# Fitting an antibody to a STAS domain

A leucine at the end of a helix sits in the middle of this binding site, with several antibody side chains gathered around it. The target is a STAS domain-containing protein from Micromonosporaceae, and the binder is an antibody Fv. All structures and binding outcomes here are computed predictions, not measurements.

Target sequence: MATIFPVGTGVGRAEIPALCAALAALLHGREPGVVLCEMAGPGRPGIATVEALARLRLTAQRYGWQLRVRGMTTELHRLIGLLGLTAVLPADGDIHP

Starting Fv: VH: QVQLQESGPGLVKPSETLSLTCTVSGFSSSSVNLHWVRQAPGKGLEWLGVIFFGEVTNYNTPFTSRLTISVDTSKNQFSLKLSSVTAADTAVYYCARIDSSGSVHWGQGTLVTVSS VL: EIVLTQSPDFQSVTPKEKVTITCRASQSVSSNLHWYQQKPDQSPKLLIKHATTLESGIPSRFSGSGSGTDFTLTINSLEAEDAATYYCQQTYGVPPTFGQGTKLEIK

Modelled complex:
């Protein structure tokens, strides 16, 4: 079972608690599956983007859910790779330029 | 600028736990990634793992049963603990951090020798 | 794991000459390939990130090229201070891995 969860590419650190709360509410009481974090919206990914995804992964893990990143761009994948988090934040599908 | 400094004992006995700290100055550790990399004498570099935001860890697979990376954010100090060491764990240990531009900041490294 | 094989292992060169060092990956690493310089008793120093991007503060005589499996570090006019060991590193796969190194000596 897969659930799509949109995440803004230009997400700021201040938005992260609300994103995690929204995901928690979405997953609560459901049979565990895979969260597909779909990258969306304008902006370039940064450390805060990876922080948001990492914290969403922790939230999903608390509910027994797996997390994958959909719409992974080359730029985001490079940053996740530099941070050594590729196994923690795996891509779902192709990596796009 | 950001400075990283490793510290710990230079000698550890086989089967004991190697314990190192990395102190980060000039930046808050609550938002940092911190990597540990080692280099055996005369050999290449081996990535050990990362801690991200004090909570998310990823360890190189051979080390998952022996390695713990943690942080004390009140002291801006990161820790590496490697249990059950052997002579193969003799190396210079580095901490490193990736900044927002993708640049890497390395500590000076500290040699740990595993010997009876 | 992704194995990186560098060539040559060792090279002795004359100042002002052009030097090339190659790195071959056992599988594609896209452009997630970086070059480091390490002098004796020093920590590694990043030279080139993502195959081609020169790190800030690194002399323009250093350049990188390639993608996928075959990568090259070029030093266009070698300086005496460039004597060091050079490592490639990939961050595409898990774990990140390093090449075995290329030791460069200056005559």
């Amino acid at each position: 079972m897969a659930t799509i969860f949109p995440v803004g590419t230009g997400v700021g650190r201040a938005e992260i608690p609300a994103l995690c709360a929204a995901l928690a509410a979405l997953l609560h009481g459901r049979e565990p599956g895979v969260v597909l974090c779909e990258m969306a919206g304008p902006g370039r990914p940064g450390i805060a983007t990876v922080e948001a995804l990492a914290r969403l992964r922790l939230t999903a893990q608390r509910y027994g859910w797996q997390l994958r990143v959909r719409g992974m761009t080359t730029e985001l994948h490079r940053l996740i790779g530099l941070l050594g988090l590729t196994a923690v934040l795996p891509a779902d599908g192709d990596i796009h330029p | 600028q950001v400075q990283l400094q490793e510290s710990g004992p230079g000698l550890v006995k086989p089967s004991e736990t190697l314990s190192l700290t990395c102190t980060v100055s000039g930046f808050s550790s609550s938002s940092v990634n911190l990597h540990w990399v080692r280099q055996a004498p005369g050999k290449g570099l081996e990535w050990l793992g990362v801690i991200f935001f004090g909570e998310v860890t990823n360890y190189n697979t051979p080390f998952t049963s022996r390695l713990t990376i943690s942080v004390d954010t009140s002291k801006n100090q990161f820790s590496l603990k490697l249990s059950s060491v052997t002579a193969a764990d003799t190396a210079v240990y580095y901490c490193a951090r990736i900044d927002s531009s993708g640049s890497v900041h390395w500590g000076q490294g500290t040699l740990v020798t595993v010997s009876s | 794991e992704i194995v990186l094989t560098q060539s040559p292992d060792f090279q002795s060169v004359t100042p002002k000459e052009k030097v090339t060092i190659t790195c071959r990956a056992s599988q594609s690493v896209s452009s997630n390939l970086h070059w480091y310089q390490q002098k004796p008793d020093q920590s590694p120093k990043l030279l080139i990130k993502h195959a081609t991007t020169l790190e800030s503060g690194i002399p323009s005589r250093f350049s990188g090229s390639g993608s996928g499996t075959d990568f090259t570090l070029t030093i266009n006019s070698l300086e005496a201070e460039d004597a060091a060991t050079y490592y490639c590193q990939q961050t595409y796969g898990v774990p990140p891995t390093f090449g075995q190194g290329t030791k460069l000596e200056i005559k």

Numbering is sequential along each chain. Antibody residues are marked heavy or light, and unmarked residues belong to the target. The central leucine is Leu83, initially surrounded by heavy Asn33, His35, Phe52 and Ile98.

## Heavy N33F with light S31Y/N32V

Combining heavy N33F with light S31Y/N32V gives a large predicted loss. Polar side chains that meet Leu83 and Arg78 become more hydrophobic, but the mutant cannot be placed reliably, so the cause stays open.

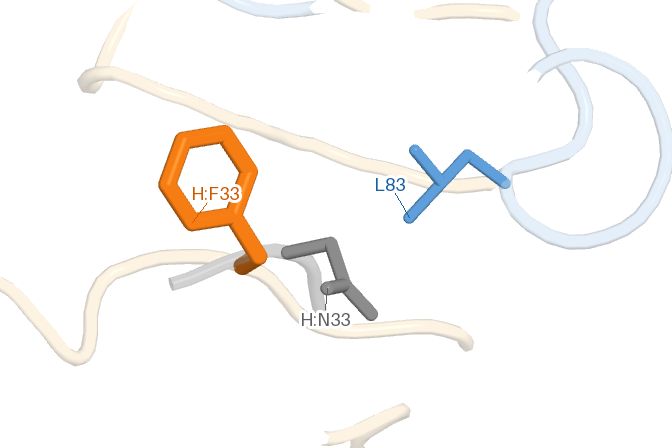
Heavy N33F is overlaid on the parent pose near Leu83, with the old side chain gray, the new one orange and the target blue. Here and below, any dashes link polar atoms that lie close in one sampled model; a bond that most other predictions lack is treated as absent in the text.

## Heavy N33A

Heavy N33A yields a predicted gain and becomes the parent sequence. Asparagine rests against Leu83, whereas alanine only grazes it and Ile47. Nearby, heavy Ser31 now reaches Ile47 and Ala48 and hydrogen-bonds to Glu51, although heavy Glu55 loses its salt bridge to Arg55. The smaller residue may let CDR-H1 settle closer.

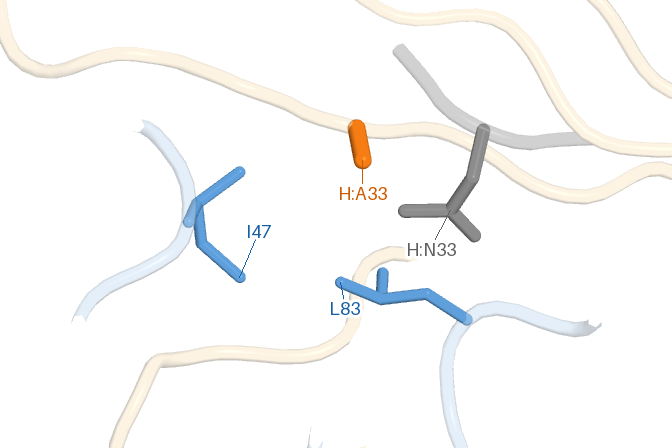
Heavy N33A is shown with Ile47 and Leu83.

## Light H50Q

Light H50Q is strongly disfavored by the calculation. Glutamine keeps histidine's contacts with Arg78 and Leu82 and adds a hydrogen bond to the Arg78 backbone. However, the pose shifts and heavy Ser31 loses its new contacts, which may outweigh the added bond.

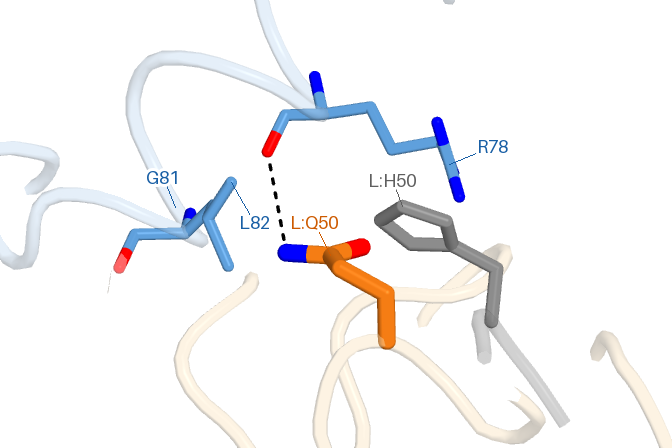
Light H50Q is shown with Arg78, Gly81 and Leu82.

## Heavy F52Y/I98N with light Y92H

Heavy F52Y/I98N with light Y92H underperforms in silico. In a shifted pose, heavy Tyr52 trades most of phenylalanine's packing for hydrogen bonds to the Leu83 and Gly84 backbone. Heavy residue 98 moves from Leu82 to Leu83, and light residue 92 leaves His77. No single substitution can be blamed.

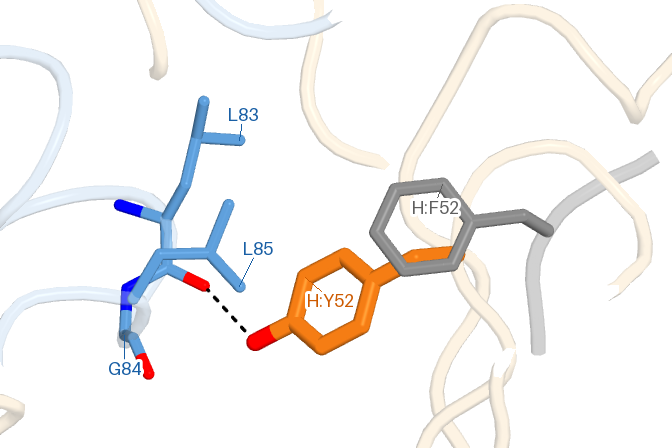
Heavy F52Y appears with Leu83, Gly84 and Leu85, the parent overlaid on the new pose.

## Heavy G102A

Heavy G102A is predicted to be harmless, but is not kept. Glycine and alanine both just brush Leu82 from CDR-H3, so the extra methyl seems to add little.

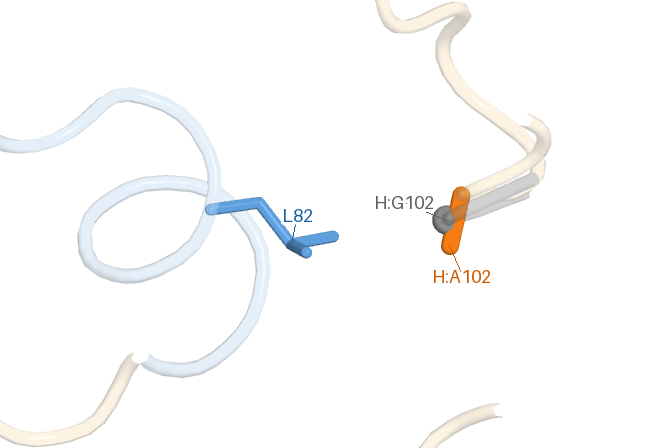
Heavy G102A is shown with Leu82.

## Heavy F52R with light H50W

Pairing heavy F52R with light H50W produces a large predicted loss. The antibody binds differently in the model, with heavy Arg52 against Tyr63 and light Trp50 against Leu26 and Arg30. A charge plausibly suits the original Leu83 and Leu85 patch poorly, though tryptophan's bulk may also matter.

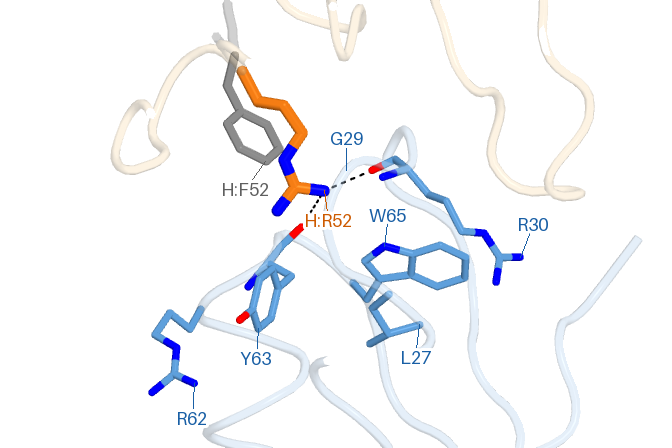
Heavy F52R appears with Arg62, Tyr63 and Trp65, the parent overlaid on the new pose.

## Heavy A33V with light S31Y

Heavy A33V plus light S31Y underperforms badly in silico. In the parent sequence, heavy Ala33 skims Ile47 and Leu83, and light Ser31 hydrogen-bonds to Arg78. The mutant's placement is too uncertain to say what replaces these contacts.

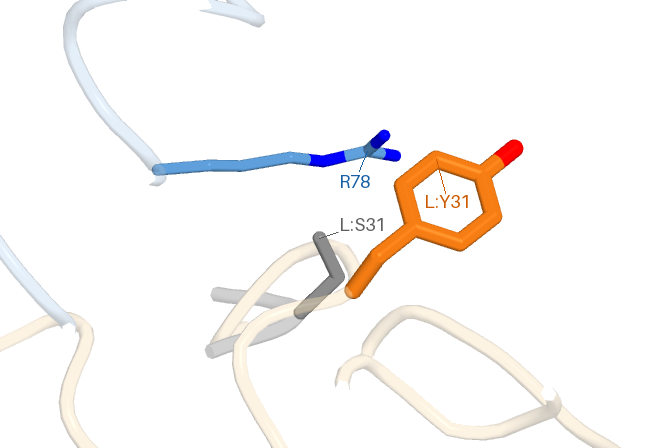
Light S31Y is shown with Arg78.

## Heavy A33V

Alone, heavy A33V is predicted to be very harmful. Valine presses on Leu83, the pose shifts, and heavy Ser31 lets go of Ile47, Ala48 and Glu51. Branching next to the backbone may be especially awkward here, and could suffice to explain the previous mutant.

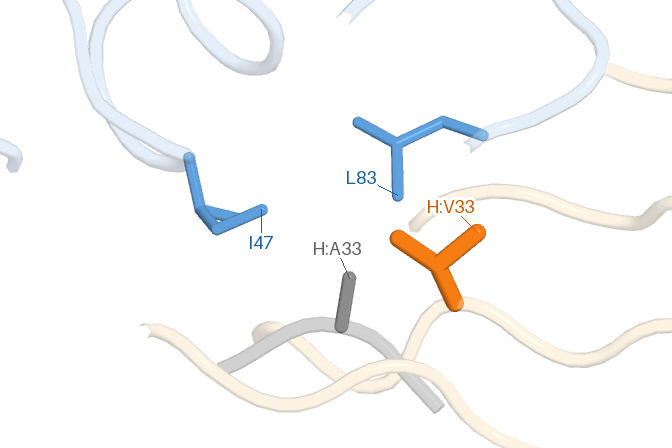
Heavy A33V is shown with Ile47 and Leu83.

## Heavy S31T/F53M

Heavy S31T/F53M outperforms the parent sequence in silico and replaces it. Heavy Thr31 gives up serine's contacts, while heavy residue 53 moves from Arg13 to Glu51. Elsewhere, heavy Val32 meets Ile47 and heavy His35 hydrogen-bonds to the Leu82 backbone. The benefit may lie in this resettling, and neither substitution earns credit alone.

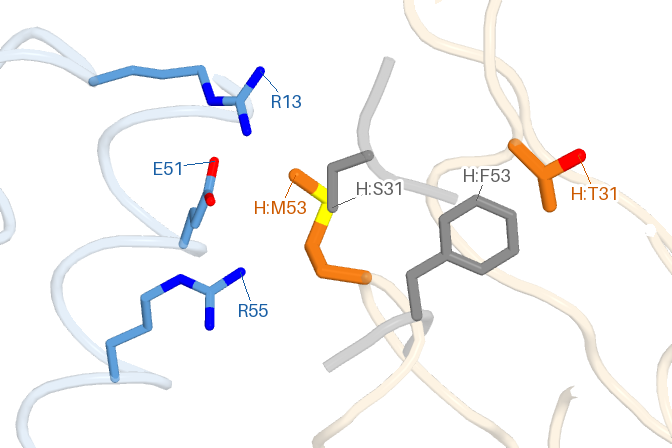
Heavy S31T/F53M appears with Arg13, Glu51 and Arg55, the parent overlaid on the new pose.

## Heavy V32F/V56F with light V94M

For heavy V32F/V56F with light V94M, the predicted loss is large. Heavy Phe32 loses valine's contact with Ile47, heavy Phe56 adds Ala54 to Leu58, and light Met94 stays on Thr86 and Ala87. Extra hydrophobic bulk evidently does not guarantee a better fit.

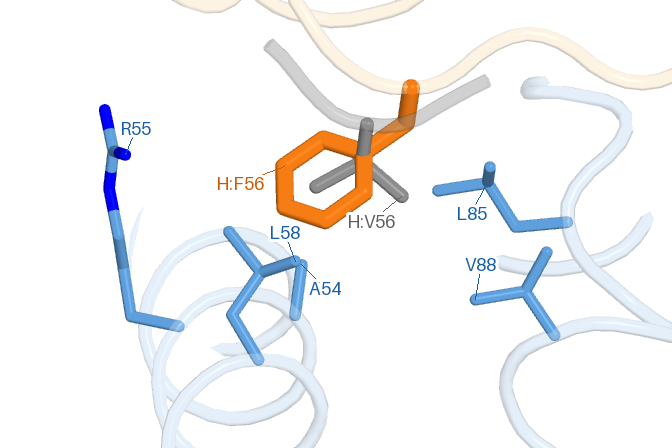
Heavy V56F is shown with Ala54, Arg55, Leu58, Leu85 and Val88.

## Heavy F52V with light H34Y

Together, heavy F52V and light H34Y are strongly disfavored by the calculation. Valine keeps Leu83 and Leu85 but not the ring's contacts with Val50, Glu51 and Ala54. Light Tyr34 leans more fully on Leu82 than histidine does, while light Lys49 loses that contact.

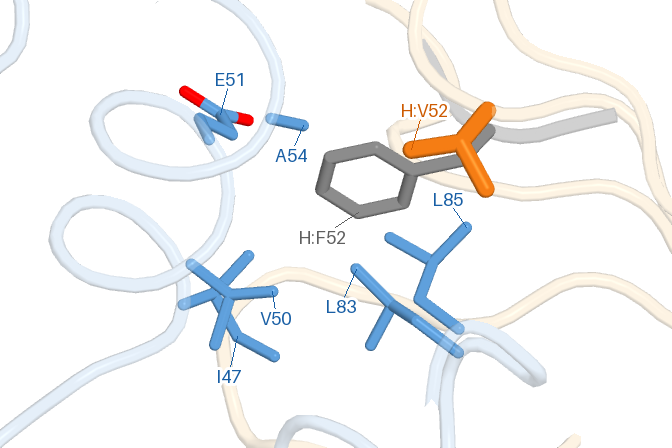
Heavy F52V is shown with Ile47, Val50, Glu51, Ala54, Leu83 and Leu85.

## Heavy F52V

Heavy F52V by itself gives a predicted loss, milder than the pair's, suggesting that light H34Y adds harm. Of phenylalanine's partners, valine retains only Leu85. Removing the ring without an equivalent replacement probably leaves this patch poorly covered.

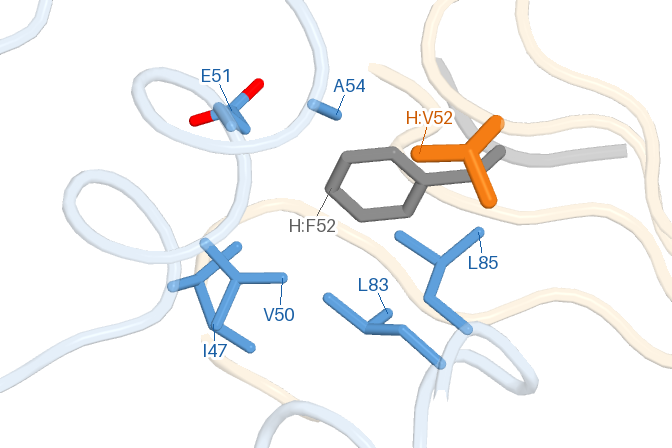
Heavy F52V is shown among Ile47, Val50, Glu51, Ala54, Leu83 and Leu85.

## Light S31T

Light S31T is neutral in silico and is not carried forward. Serine's hydrogen bond to Arg78 gives way to a glancing contact, so that bond appears dispensable.

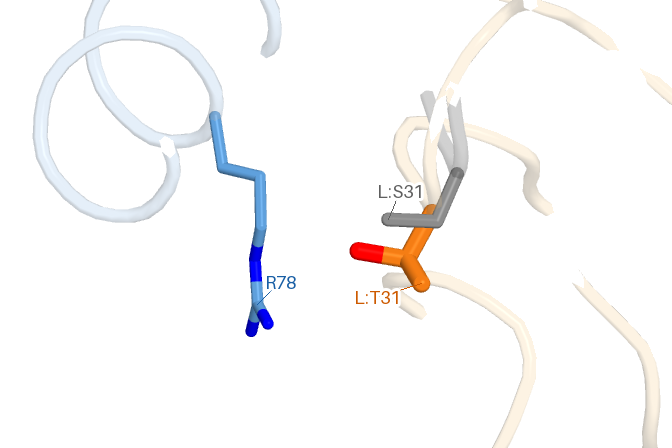
Light S31T is shown with Arg78.

## Heavy V32Y with light V94I

Heavy V32Y with light V94I is predicted to be harmful. Tyrosine makes less contact with Ile47 than valine does, and light Ile94 exchanges Thr86 for Gly84 and Leu85. Again an aromatic at heavy position 32 accompanies a loss, though its effect is not isolated.

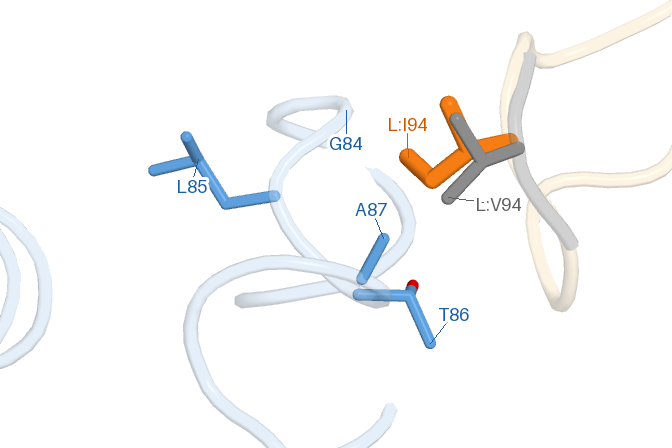
Light V94I appears with Gly84 through Ala87, the parent overlaid on the new pose.

## Light S31Q/N32R

Light S31Q/N32R brings a large predicted loss. The original residues hydrogen-bond to Arg78 and His77, respectively. Arginine beside Arg78 could be repelled, but no dependable structure emerges to support that inference.

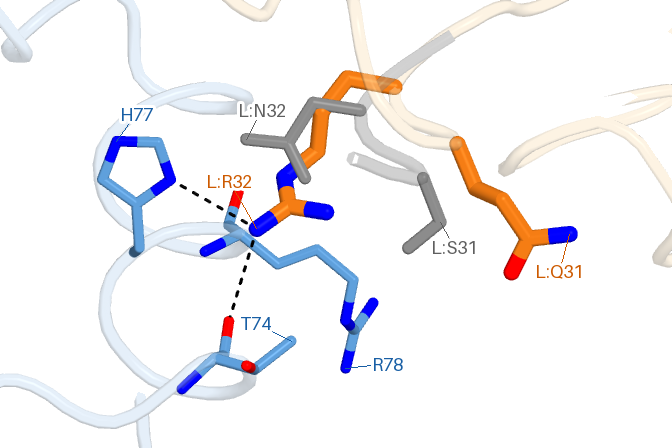
Light S31Q/N32R is shown with Thr74, His77 and Arg78.

## Heavy F52V/E55V with light T91D

Heavy F52V/E55V with light T91D underperforms severely in silico. Besides losing the ring, this mutant loses the salt bridge to Arg55, leaving heavy Val55 against Leu58. Light Asp91 keeps Gly81 and adds a backbone hydrogen bond to Thr86, apparently too little to compensate.

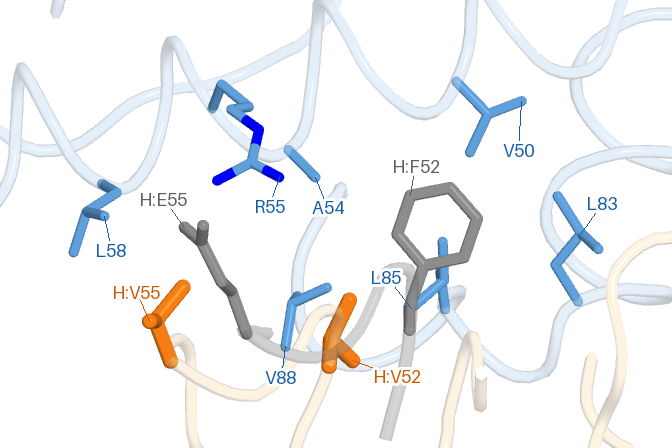
Heavy F52V/E55V is shown with Arg55, Leu58, Leu85 and Val88.

## Heavy F52A/M53F/G102L

Heavy F52A/M53F/G102L is favored by the calculation and becomes the parent sequence. Heavy Ala52 touches only Leu85, but heavy Phe53 extends beyond methionine's Glu51 contact to cover Ile47, Val50, Ala54, Leu83 and Leu85. Alanine seems to make room for the neighboring ring to take over the patch. Heavy Leu102 also reaches Ile47, where glycine has no lasting contact, so the contributions cannot be separated.

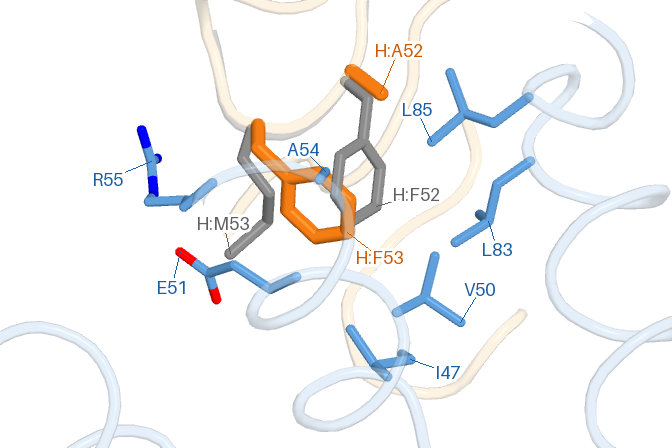
Heavy F52A/M53F is shown with Ile47, Val50, Glu51, Ala54, Arg55, Leu83 and Leu85.

## Light S31M/Y92F

Light S31M/Y92F makes essentially no predicted difference and is not kept. Methionine drops the hydrogen bond to Arg78, and phenylalanine holds His77 while releasing Ile95. Both lost contacts seem peripheral.

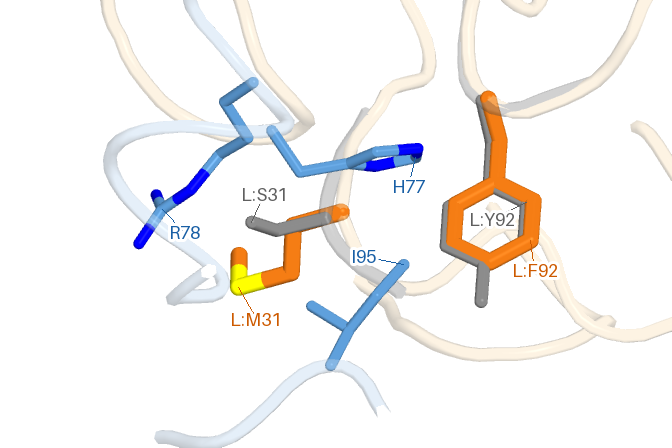
Light S31M/Y92F is shown with His77, Arg78 and Ile95.

## What this target wants

The best design is the heavy F52A/M53F/G102L mutant, which far outperforms the start in silico. Its net substitutions are heavy S31T/N33A/F52A/G102L.

Final Fv: VH: QVQLQESGPGLVKPSETLSLTCTVSGFSSSTVALHWVRQAPGKGLEWLGVIAFGEVTNYNTPFTSRLTISVDTSKNQFSLKLSSVTAADTAVYYCARIDSSLSVHWGQGTLVTVSS VL: EIVLTQSPDFQSVTPKEKVTITCRASQSVSSNLHWYQQKPDQSPKLLIKHATTLESGIPSRFSGSGSGTDFTLTINSLEAEDAATYYCQQTYGVPPTFGQGTKLEIK

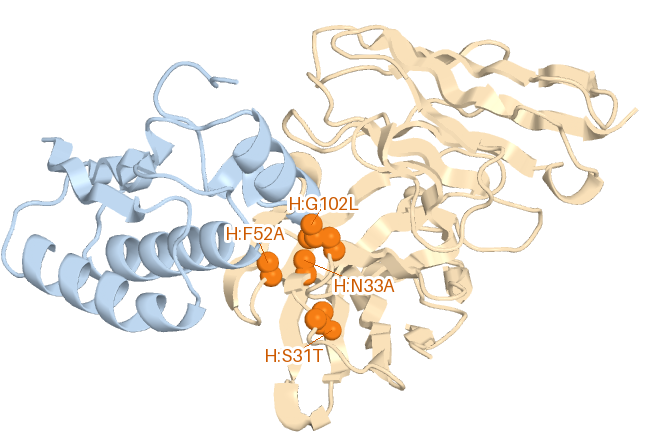
The final complex shows the target in pale blue and the antibody in pale orange, with side chains that differ from the start as orange spheres.

The predictions favor one phenyl ring on the patch formed by Val50, Ala54, Leu83 and Leu85, best supplied here by heavy Phe53 alongside heavy Ala52 and Leu102. Around Leu83 they favor a small heavy Ala33, aliphatic heavy Val32 and Ile98, and heavy His35 bonded to the Leu82 backbone.

At the rim, the favored design keeps polar partners: heavy Glu55 for Arg55, heavy Asn58 for the Gly84 backbone, light Asn32 for His77 and light His50 for the Arg78 backbone. Light positions 31 and 92 tolerate some variation.

The calculations argue against valine at heavy position 33, glutamine at light position 50, and removing the central ring without replacing it. Less certainly, they disfavor aromatics at heavy position 32 and light position 34, and new charges near the hydrophobic patch or Arg78.